The starting design is a 74-residue minibinder that lays its first two helices against a mostly loop-built surface of its target, an archaeal large ribosomal subunit protein uL30-like ferredoxin-like fold domain-containing protein. Nothing here has been measured: the structures and all effects on binding are a model's predictions.

Target sequence: MAIAVIRIAGQVKNKKKDNETLDRLKLRKKFTCTLVDEKDKVRMGMVNAVEHMVAYGKIDDKLEKELKEKRGKKDSDVFHLHPPVGGLKKSSKQMAPKGILGRNKDMGKLLGRML

Starting design: GVSEEEFEEAVEMGRYALEEGDPHLIERMRGYVESDEFSRREAIRLYRRLLRIAEEAGDRRAAREIRRELRRLQ

The two are predicted to dock like this:
Amino acid sequence: MAIAVIRIAGQVKNKKKDNETLDRLKLRKKFTCTLVDEKDKVRMGMVNAVEHMVAYGKIDDKLEKELKEKRGKKDSDVFHLHPPVGGLKKSSKQMAPKGILGRNKDMGKLLGRML
Amino acid sequence: GVSEEEFEEAVEMGRYALEEGDPHLIERMRGYVESDEFSRREAIRLYRRLLRIAEEAGDRRAAREIRRELRRLQ
Repeated sequence: MAIAVIRIAGQVKNKKKDNETLDRLKLRKKFTCTLVDEKDKVRMGMVNAVEHMVAYGKIDDKLEKELKEKRGKKDSDVFHLHPPVGGLKKSSKQMAPKGILGRNKDMGKLLGRML
Repeated sequence: GVSEEEFEEAVEMGRYALEEGDPHLIERMRGYVESDEFSRREAIRLYRRLLRIAEEAGDRRAAREIRRELRRLQ
């Protein structure tokens, strides 16, 4: 079961530790996305450490295939997404459910609007 | 308001959508400026930059859509 992790935070003056964690996840730019196995405790620990900078959650196999088809690149673990059609619809500065940051139940709809 | 770095990030996102021929360019960028709290002046500046990019690429459809959005903001 894949967890999609989308970087929401831009590059403006983030803490060094947060930037290092995002770099290890290969999320170096706003609206980049990576897939994490829910059972990978190390990578999930990294996602939790930067949950105030990303939106993440489960996606189904159909959407995972579509993501790879539309945004996949040779020799790449990261997907470069477009801004979502219709915007984020929630604050990019607050945690779910008031904002978009952190664990989201509806990641499929968000990711689908960013392809 | 946004920093110059944030502004240039927005330009890169718009350029990416333009280069892909994205039919939802304006819907994406309107949402982007709203979520990142661009002022009206900053949004106009962004769309003027994207208009130049579209015109240099010969993308008449995108240029028309961007001009329409500029009229709404001005």

Along the binder's helix 1, E6 rests on target V12, E9 hydrogen-bonds to the backbone of target Q11, and M13 lies against target F31 and P83. Binder Y16 hydrogen-bonds to target R71 and the H80 backbone, binder E20 forms a salt bridge with that same arginine, and both touch target H82. Binder H24, in a loop, and E27, on helix 2, meet target V85. Further along helix 2, R28 reaches both the target's H82 to V85 stretch and its C-terminal end, Y32 contacts target K30, F31 and P83, and D36 pairs with target K30. Each mutant makes one edit to the working design, the best binder so far.

The first edit, E to D at position 20, is predicted to improve binding. The shorter acid on helix 1 keeps the salt bridge with target R71 and the contact with target H82, and adds a hydrogen bond to that histidine. Nearby, binder A17 comes into contact with H82, while binder Y16 loses its hydrogen bond to R71. A closer fit around the histidine may outweigh that loss. D20 becomes part of the working design.

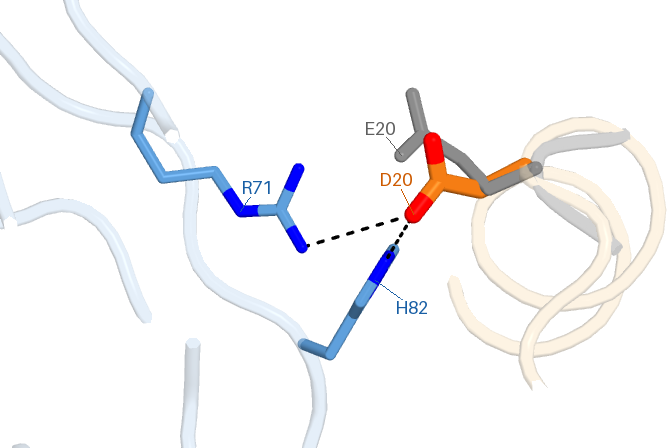
E to D at position 20, with the old side chain in gray, the new one in orange, and target R71 and H82 in blue. Only one of the repeated predictions is pictured each time, with dashes for its possible hydrogen bonds; the description keeps to bonds found in a majority of the models.

With E to Q at position 9, computed binding goes down sharply. In the working design this helix 1 glutamate lies against target K30, whereas the glutamine only grazes target G10, Q11 and K30. The two side chains are nearly the same size, which points to the loss of negative charge beside the lysine as a likely cause. A new contact between binder Y16 and target L81 does not compensate, and E9 stays.

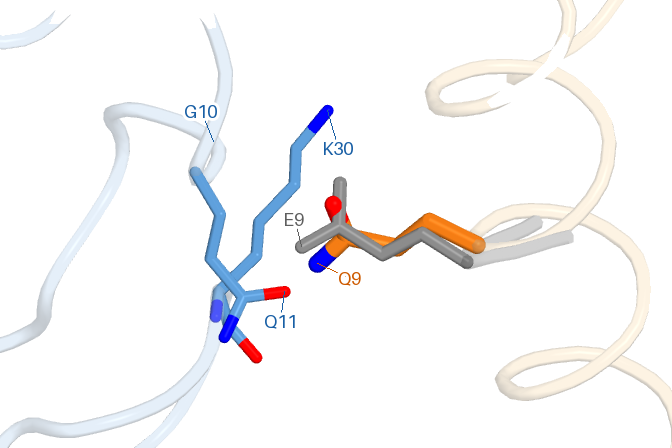
E to Q at position 9, beside target G10, Q11 and K30.

R to Y at position 28 is predicted to be severely damaging. From helix 2, the arginine lies along target H82, P83 and V85 and hydrogen-bonds to the backbone of target P83, R113 and L115. With tyrosine, the model cannot place the binder reliably, so there are no new contacts to interpret. A rigid ring with a single hydroxyl presumably cannot replace a flexible side chain that donates hydrogen bonds in several directions. The edit is dropped.

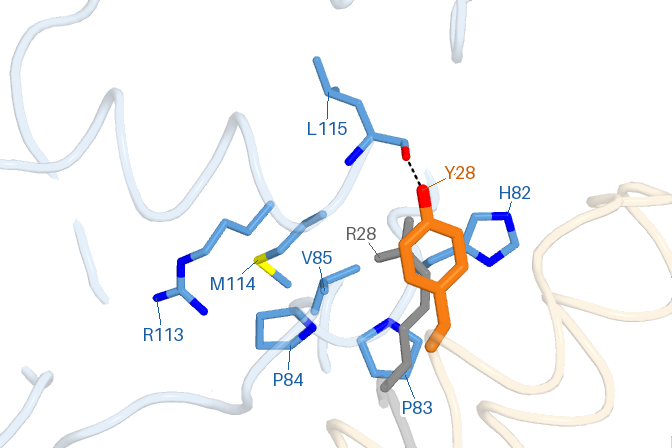
R to Y at position 28, with target H82 to V85 and R113 to L115.

The mutant with A to Q at position 17 is superior by the score. Alanine at this helix 1 site touches only target H82; glutamine keeps that contact and extends to target P83. Binder D22, in the adjoining loop, also settles against H82. The gain plausibly comes from covering more of this target loop, since no new hydrogen bond appears. The working design now carries Q17 along with D20.

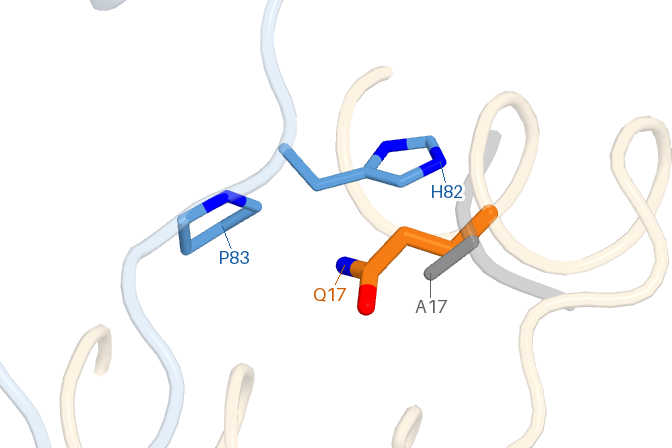
A to Q at position 17, next to target H82 and P83.

Changing Y to D at position 16 is predicted to impair binding. The helix 1 tyrosine hydrogen-bonds to the backbone of target H80 and leans on both H80 and H82, while aspartate hardly reaches H82. Binder Q17 also loses target P83, and binder E37 loses a salt bridge with target K93. Binder E12 gains a salt bridge with target K29 and binder M13 a contact with target K30, but these apparently fall short of replacing the ring. Y16 is kept.

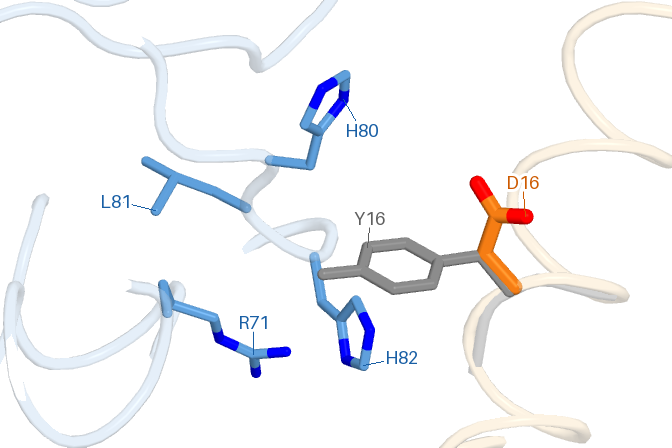
Y to D at position 16, shown with target R71, H80, L81 and H82.

Q to D at position 17 gives a mutant that is far inferior by the score. Aspartate stays against target H82 and hydrogen-bonds to it, but no longer reaches target P83. Hydrogen bonds also appear from binder Y16 to target R71 and from binder Y32 to target K30, so extra polar contacts are no guarantee of a better prediction. The lost proline contact may matter, as may the cost of placing another acid near binder D20 and D22. Glutamine remains.

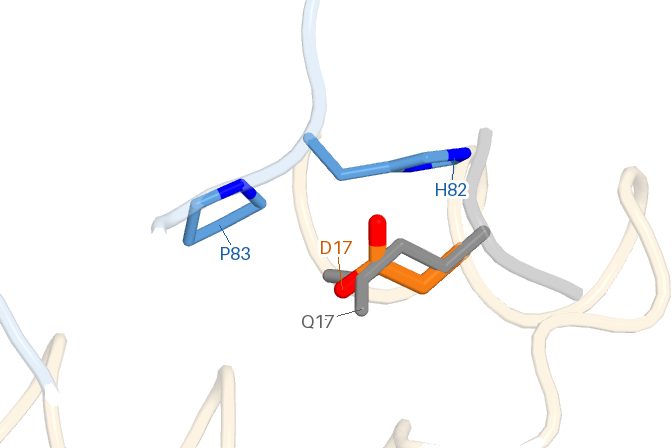
Q to D at position 17, alongside target H82 and P83.

E to K at position 5 is predicted to be tolerated, with essentially no change. Near the start of helix 1, either side chain rests on target V12. A contact with valine probably uses the aliphatic stem that glutamate and lysine share, which would explain why reversing the charge matters so little. With nothing gained, the working design keeps E5.

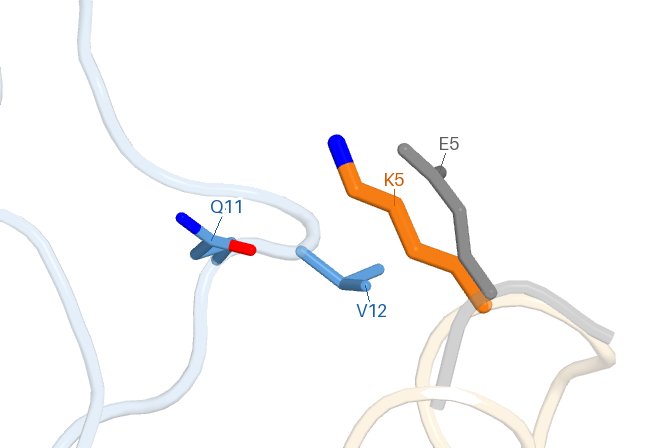
E to K at position 5, near target Q11 and V12.

Computed binding goes down with M to E at position 13. Methionine, in the middle of helix 1, sits on target F31 and P83, and glutamate retains only the proline. The contact of binder Q17 with P83 and the salt bridge from binder E37 to target K93 also disappear. Phenylalanine and proline present a nonpolar surface, likely a poor setting for a carboxylate that favors water. The edit is not carried forward.

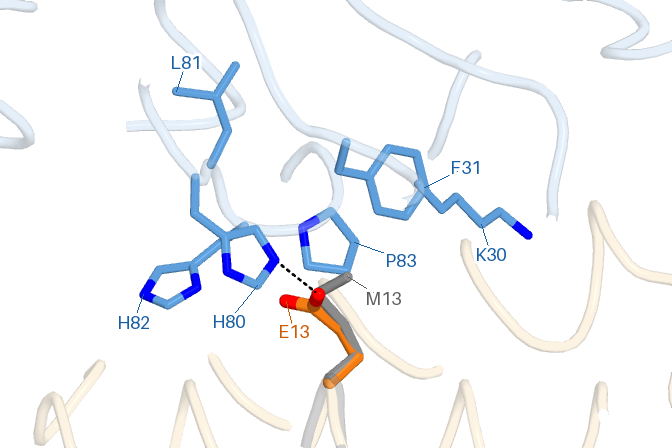
M to E at position 13, with target K30, F31 and H80 to P83.

R to A at position 28 is predicted to impair binding greatly. The mutant has no dependable modelled position on the target. Alanine's methyl group cannot donate the arginine's hydrogen bonds to the backbone of target P83, R113 and L115, and offers little surface for target H82 and V85. Since a small residue fares as badly as tyrosine, the loss of arginine seems a better explanation than crowding by a ring. R28 stays.

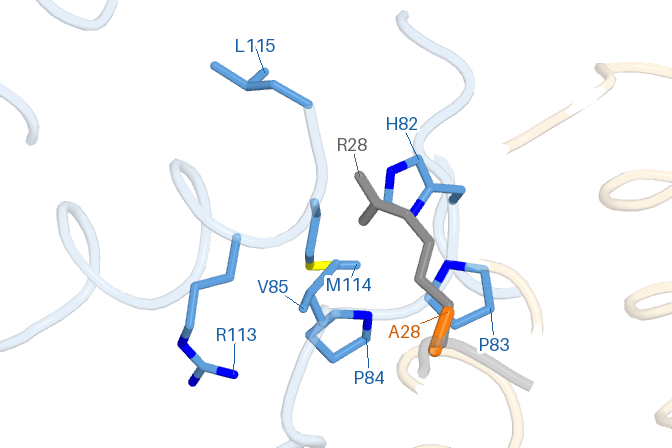
R to A at position 28, among target H82, P83, V85, R113 and L115.

For Y to R at position 32, computed binding falls steeply. The helix 2 tyrosine lies across target K30, F31 and P83. Arginine gives up this packing and puts a positive charge close to K30, so lost nonpolar contact and repulsion probably both contribute. New contacts from binder E9 to target Q11 and from the backbone of binder S35 to target S92 do not rescue the mutant, which is set aside.

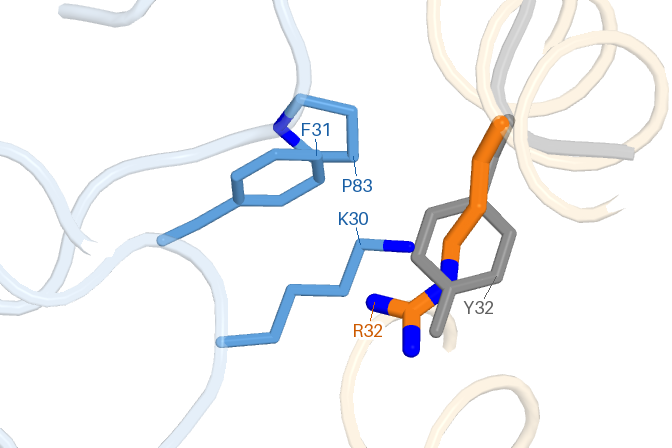
Y to R at position 32, beside target K30, F31 and P83.

The edit E to Y at position 6 is predicted to be highly damaging. Glutamate, early in helix 1, rests against target V12; tyrosine leaves the valine and hydrogen-bonds to target K30 instead. The bulky ring may intrude around a lysine that binder E9, Y32 and D36 already engage, although the contacts alone do not explain so large a drop. The working design retains E6.

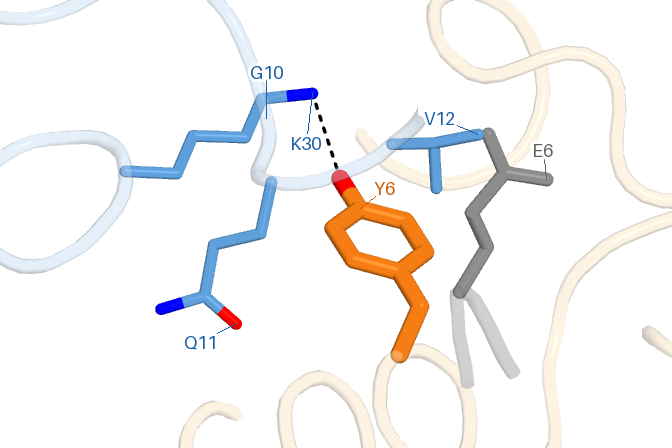
E to Y at position 6, with target G10, Q11, V12 and K30.

By the score, R to V at position 28 is far inferior to the working design. Once more the model finds no convincing arrangement of the complex. Valine is nonpolar and might seem a match for target P83 and V85, but it is short and its side chain cannot hydrogen-bond to the target backbone. The site appears to need arginine's reach and polar tip, and the edit is discarded.

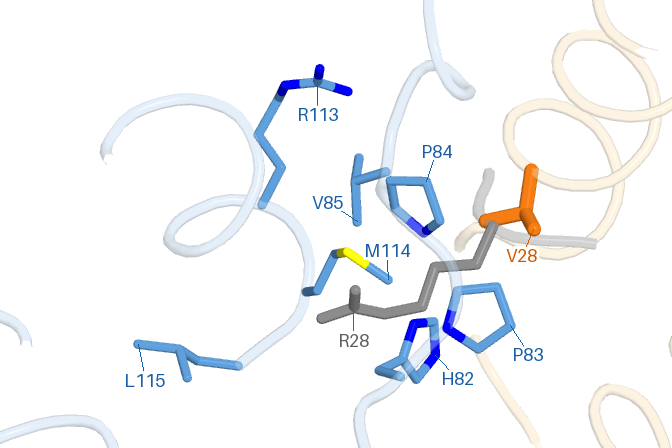
R to V at position 28, shown with target H82 to V85 and R113 to L115.

Y to S at position 16 sends computed binding down a long way. Serine has a hydroxyl, as tyrosine does, but holds it close to the helix. The hydrogen bond to the backbone of target H80 and the packing against that residue vanish, leaving only a glancing contact with target H82. The ring probably serves both as a packing surface and as a spacer that positions the hydroxyl. Tyrosine stays in place.

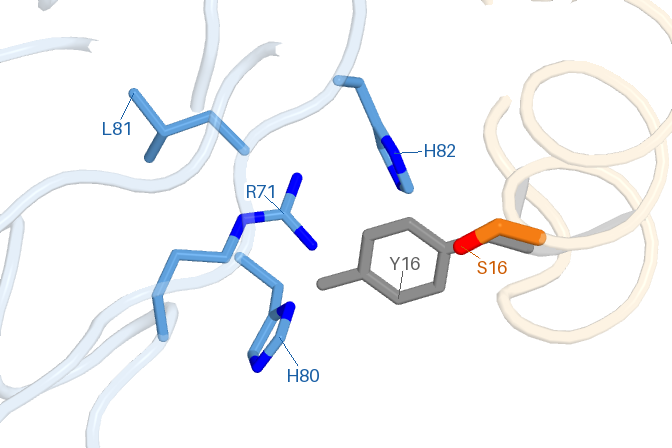
Y to S at position 16, near target R71, H80, L81 and H82.

Making the edit E to N at position 9 is predicted to impair binding severely. In the current working design, the glutamate hydrogen-bonds to the backbone of target Q11 and lies against target K30. Asparagine still makes a hydrogen bond to Q11 but loses the lysine, which gains a hydrogen bond from binder S35. Both amides tried here do poorly, consistent with a preference for a negative charge that reaches K30. E9 is retained.

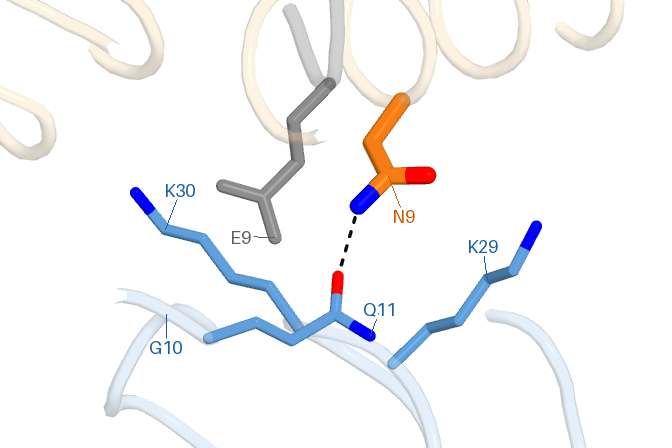
E to N at position 9, alongside target G10, Q11, K29 and K30.

Y to E at position 16 is predicted to be very damaging. Although longer than aspartate or serine, glutamate likewise only brushes target H82 and makes neither of tyrosine's interactions with target H80. Binder Q17 also slips off target P83. Acidic and neutral replacements all lose ground, which suggests that the missing aromatic side chain is the shared problem. The working design is unchanged.

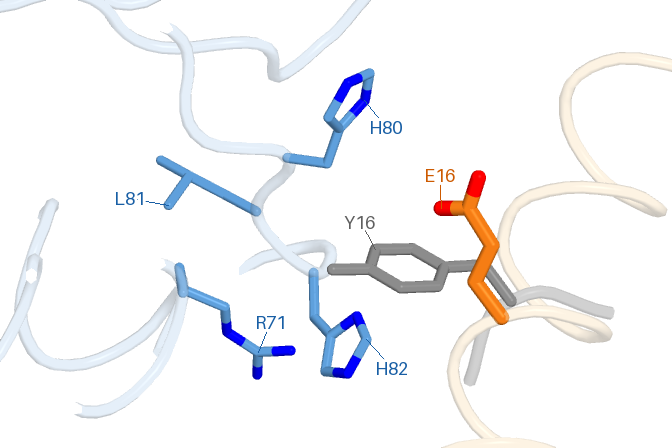
Y to E at position 16, with target R71 and H80 to L81 and H82.

Computed binding holds about level with S to T at position 3. This residue sits in the loop before helix 1, where serine and threonine alike make only marginal contact with target V12. The added methyl group seems to find nothing to engage at this edge of the interface, and S3 is kept.

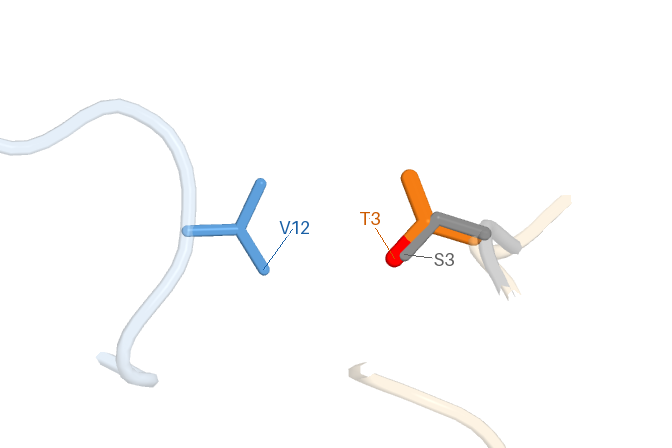
S to T at position 3, near target V12.

The mutant carrying M to Y at position 13 is greatly inferior by the score. Tyrosine preserves methionine's contacts with target F31 and P83, and also touches target K30 and hydrogen-bonds to its backbone. Elsewhere, binder D22 gains a hydrogen bond to target H82, and binder S35 picks up target L88 and S92. These gains do not explain the result. One possibility is that a rigid ring with a polar tip fits awkwardly where flexible, nonpolar methionine adapts. M13 remains.

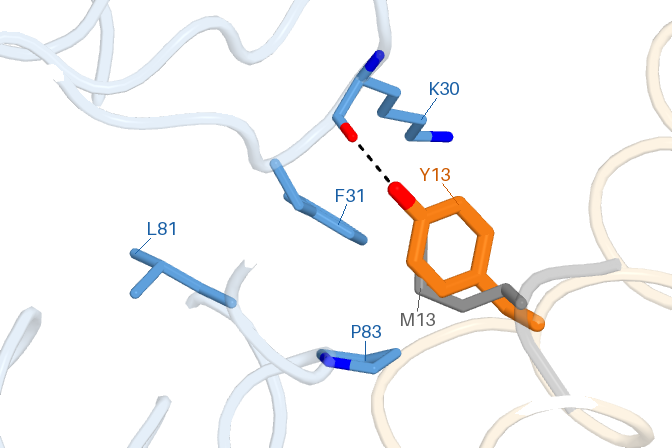
M to Y at position 13, among target K30, F31, L81 and P83.

E to Q at position 6 is predicted to be tolerated, leaving the design about where it was. Glutamine draws back from target V12 until it scarcely touches, so neither the charge nor close contact with the valine looks essential here. That suggests the penalty for tyrosine at this position comes from its bulk or placement. The edit is not adopted.

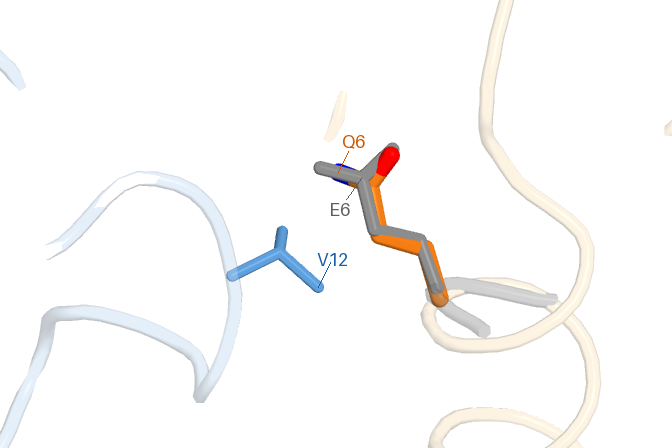
E to Q at position 6, beside target V12.

The best design overall combines E to D at position 20 with A to Q at position 17. It is far superior to the starting design by the score, and its interface is modelled with confidence.

Final design: GVSEEEFEEAVEMGRYQLEDGDPHLIERMRGYVESDEFSRREAIRLYRRLLRIAEEAGDRRAAREIRRELRRLQ

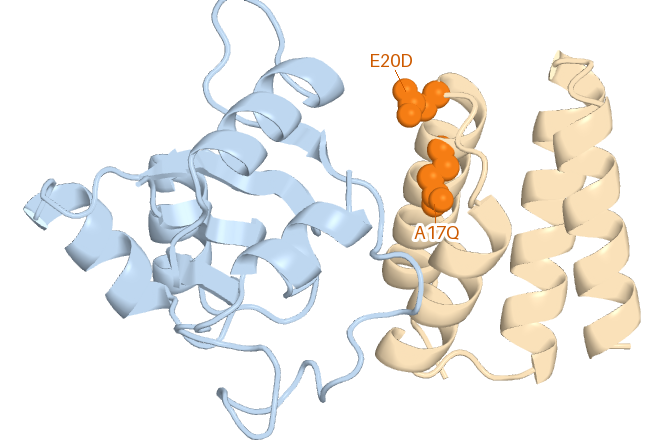
The whole final complex, with the target in pale blue, the binder in pale orange, and the edited side chains Q17 and D20 as orange spheres.

The predictions favor a binder that covers the target loop from H80 to V85 together with the neighboring K30 and F31. Binder position 28 calls for arginine, which lies along that loop and hydrogen-bonds to the target backbone. Tyrosine is favored at position 16, against target H80 and H82, and at position 32, against target K30, F31 and P83. Position 13 suits flexible, nonpolar methionine. Around target H82, the preferred pair is a short acid at binder position 20, which also pairs with target R71, and a neutral glutamine at position 17, long enough to reach target P83. Position 9 favors glutamate beside target K30.

Binder positions 3, 5 and 6, near target V12, accept the polar swaps of threonine, lysine and glutamine respectively, without predicted benefit. The edits to avoid are replacing R28, removing the ring at 16, neutralizing 9, putting an acid at 13 or 17, pointing a positive charge from 32 toward target K30, and introducing tyrosine at 6 or 13, even where the model shows new hydrogen bonds.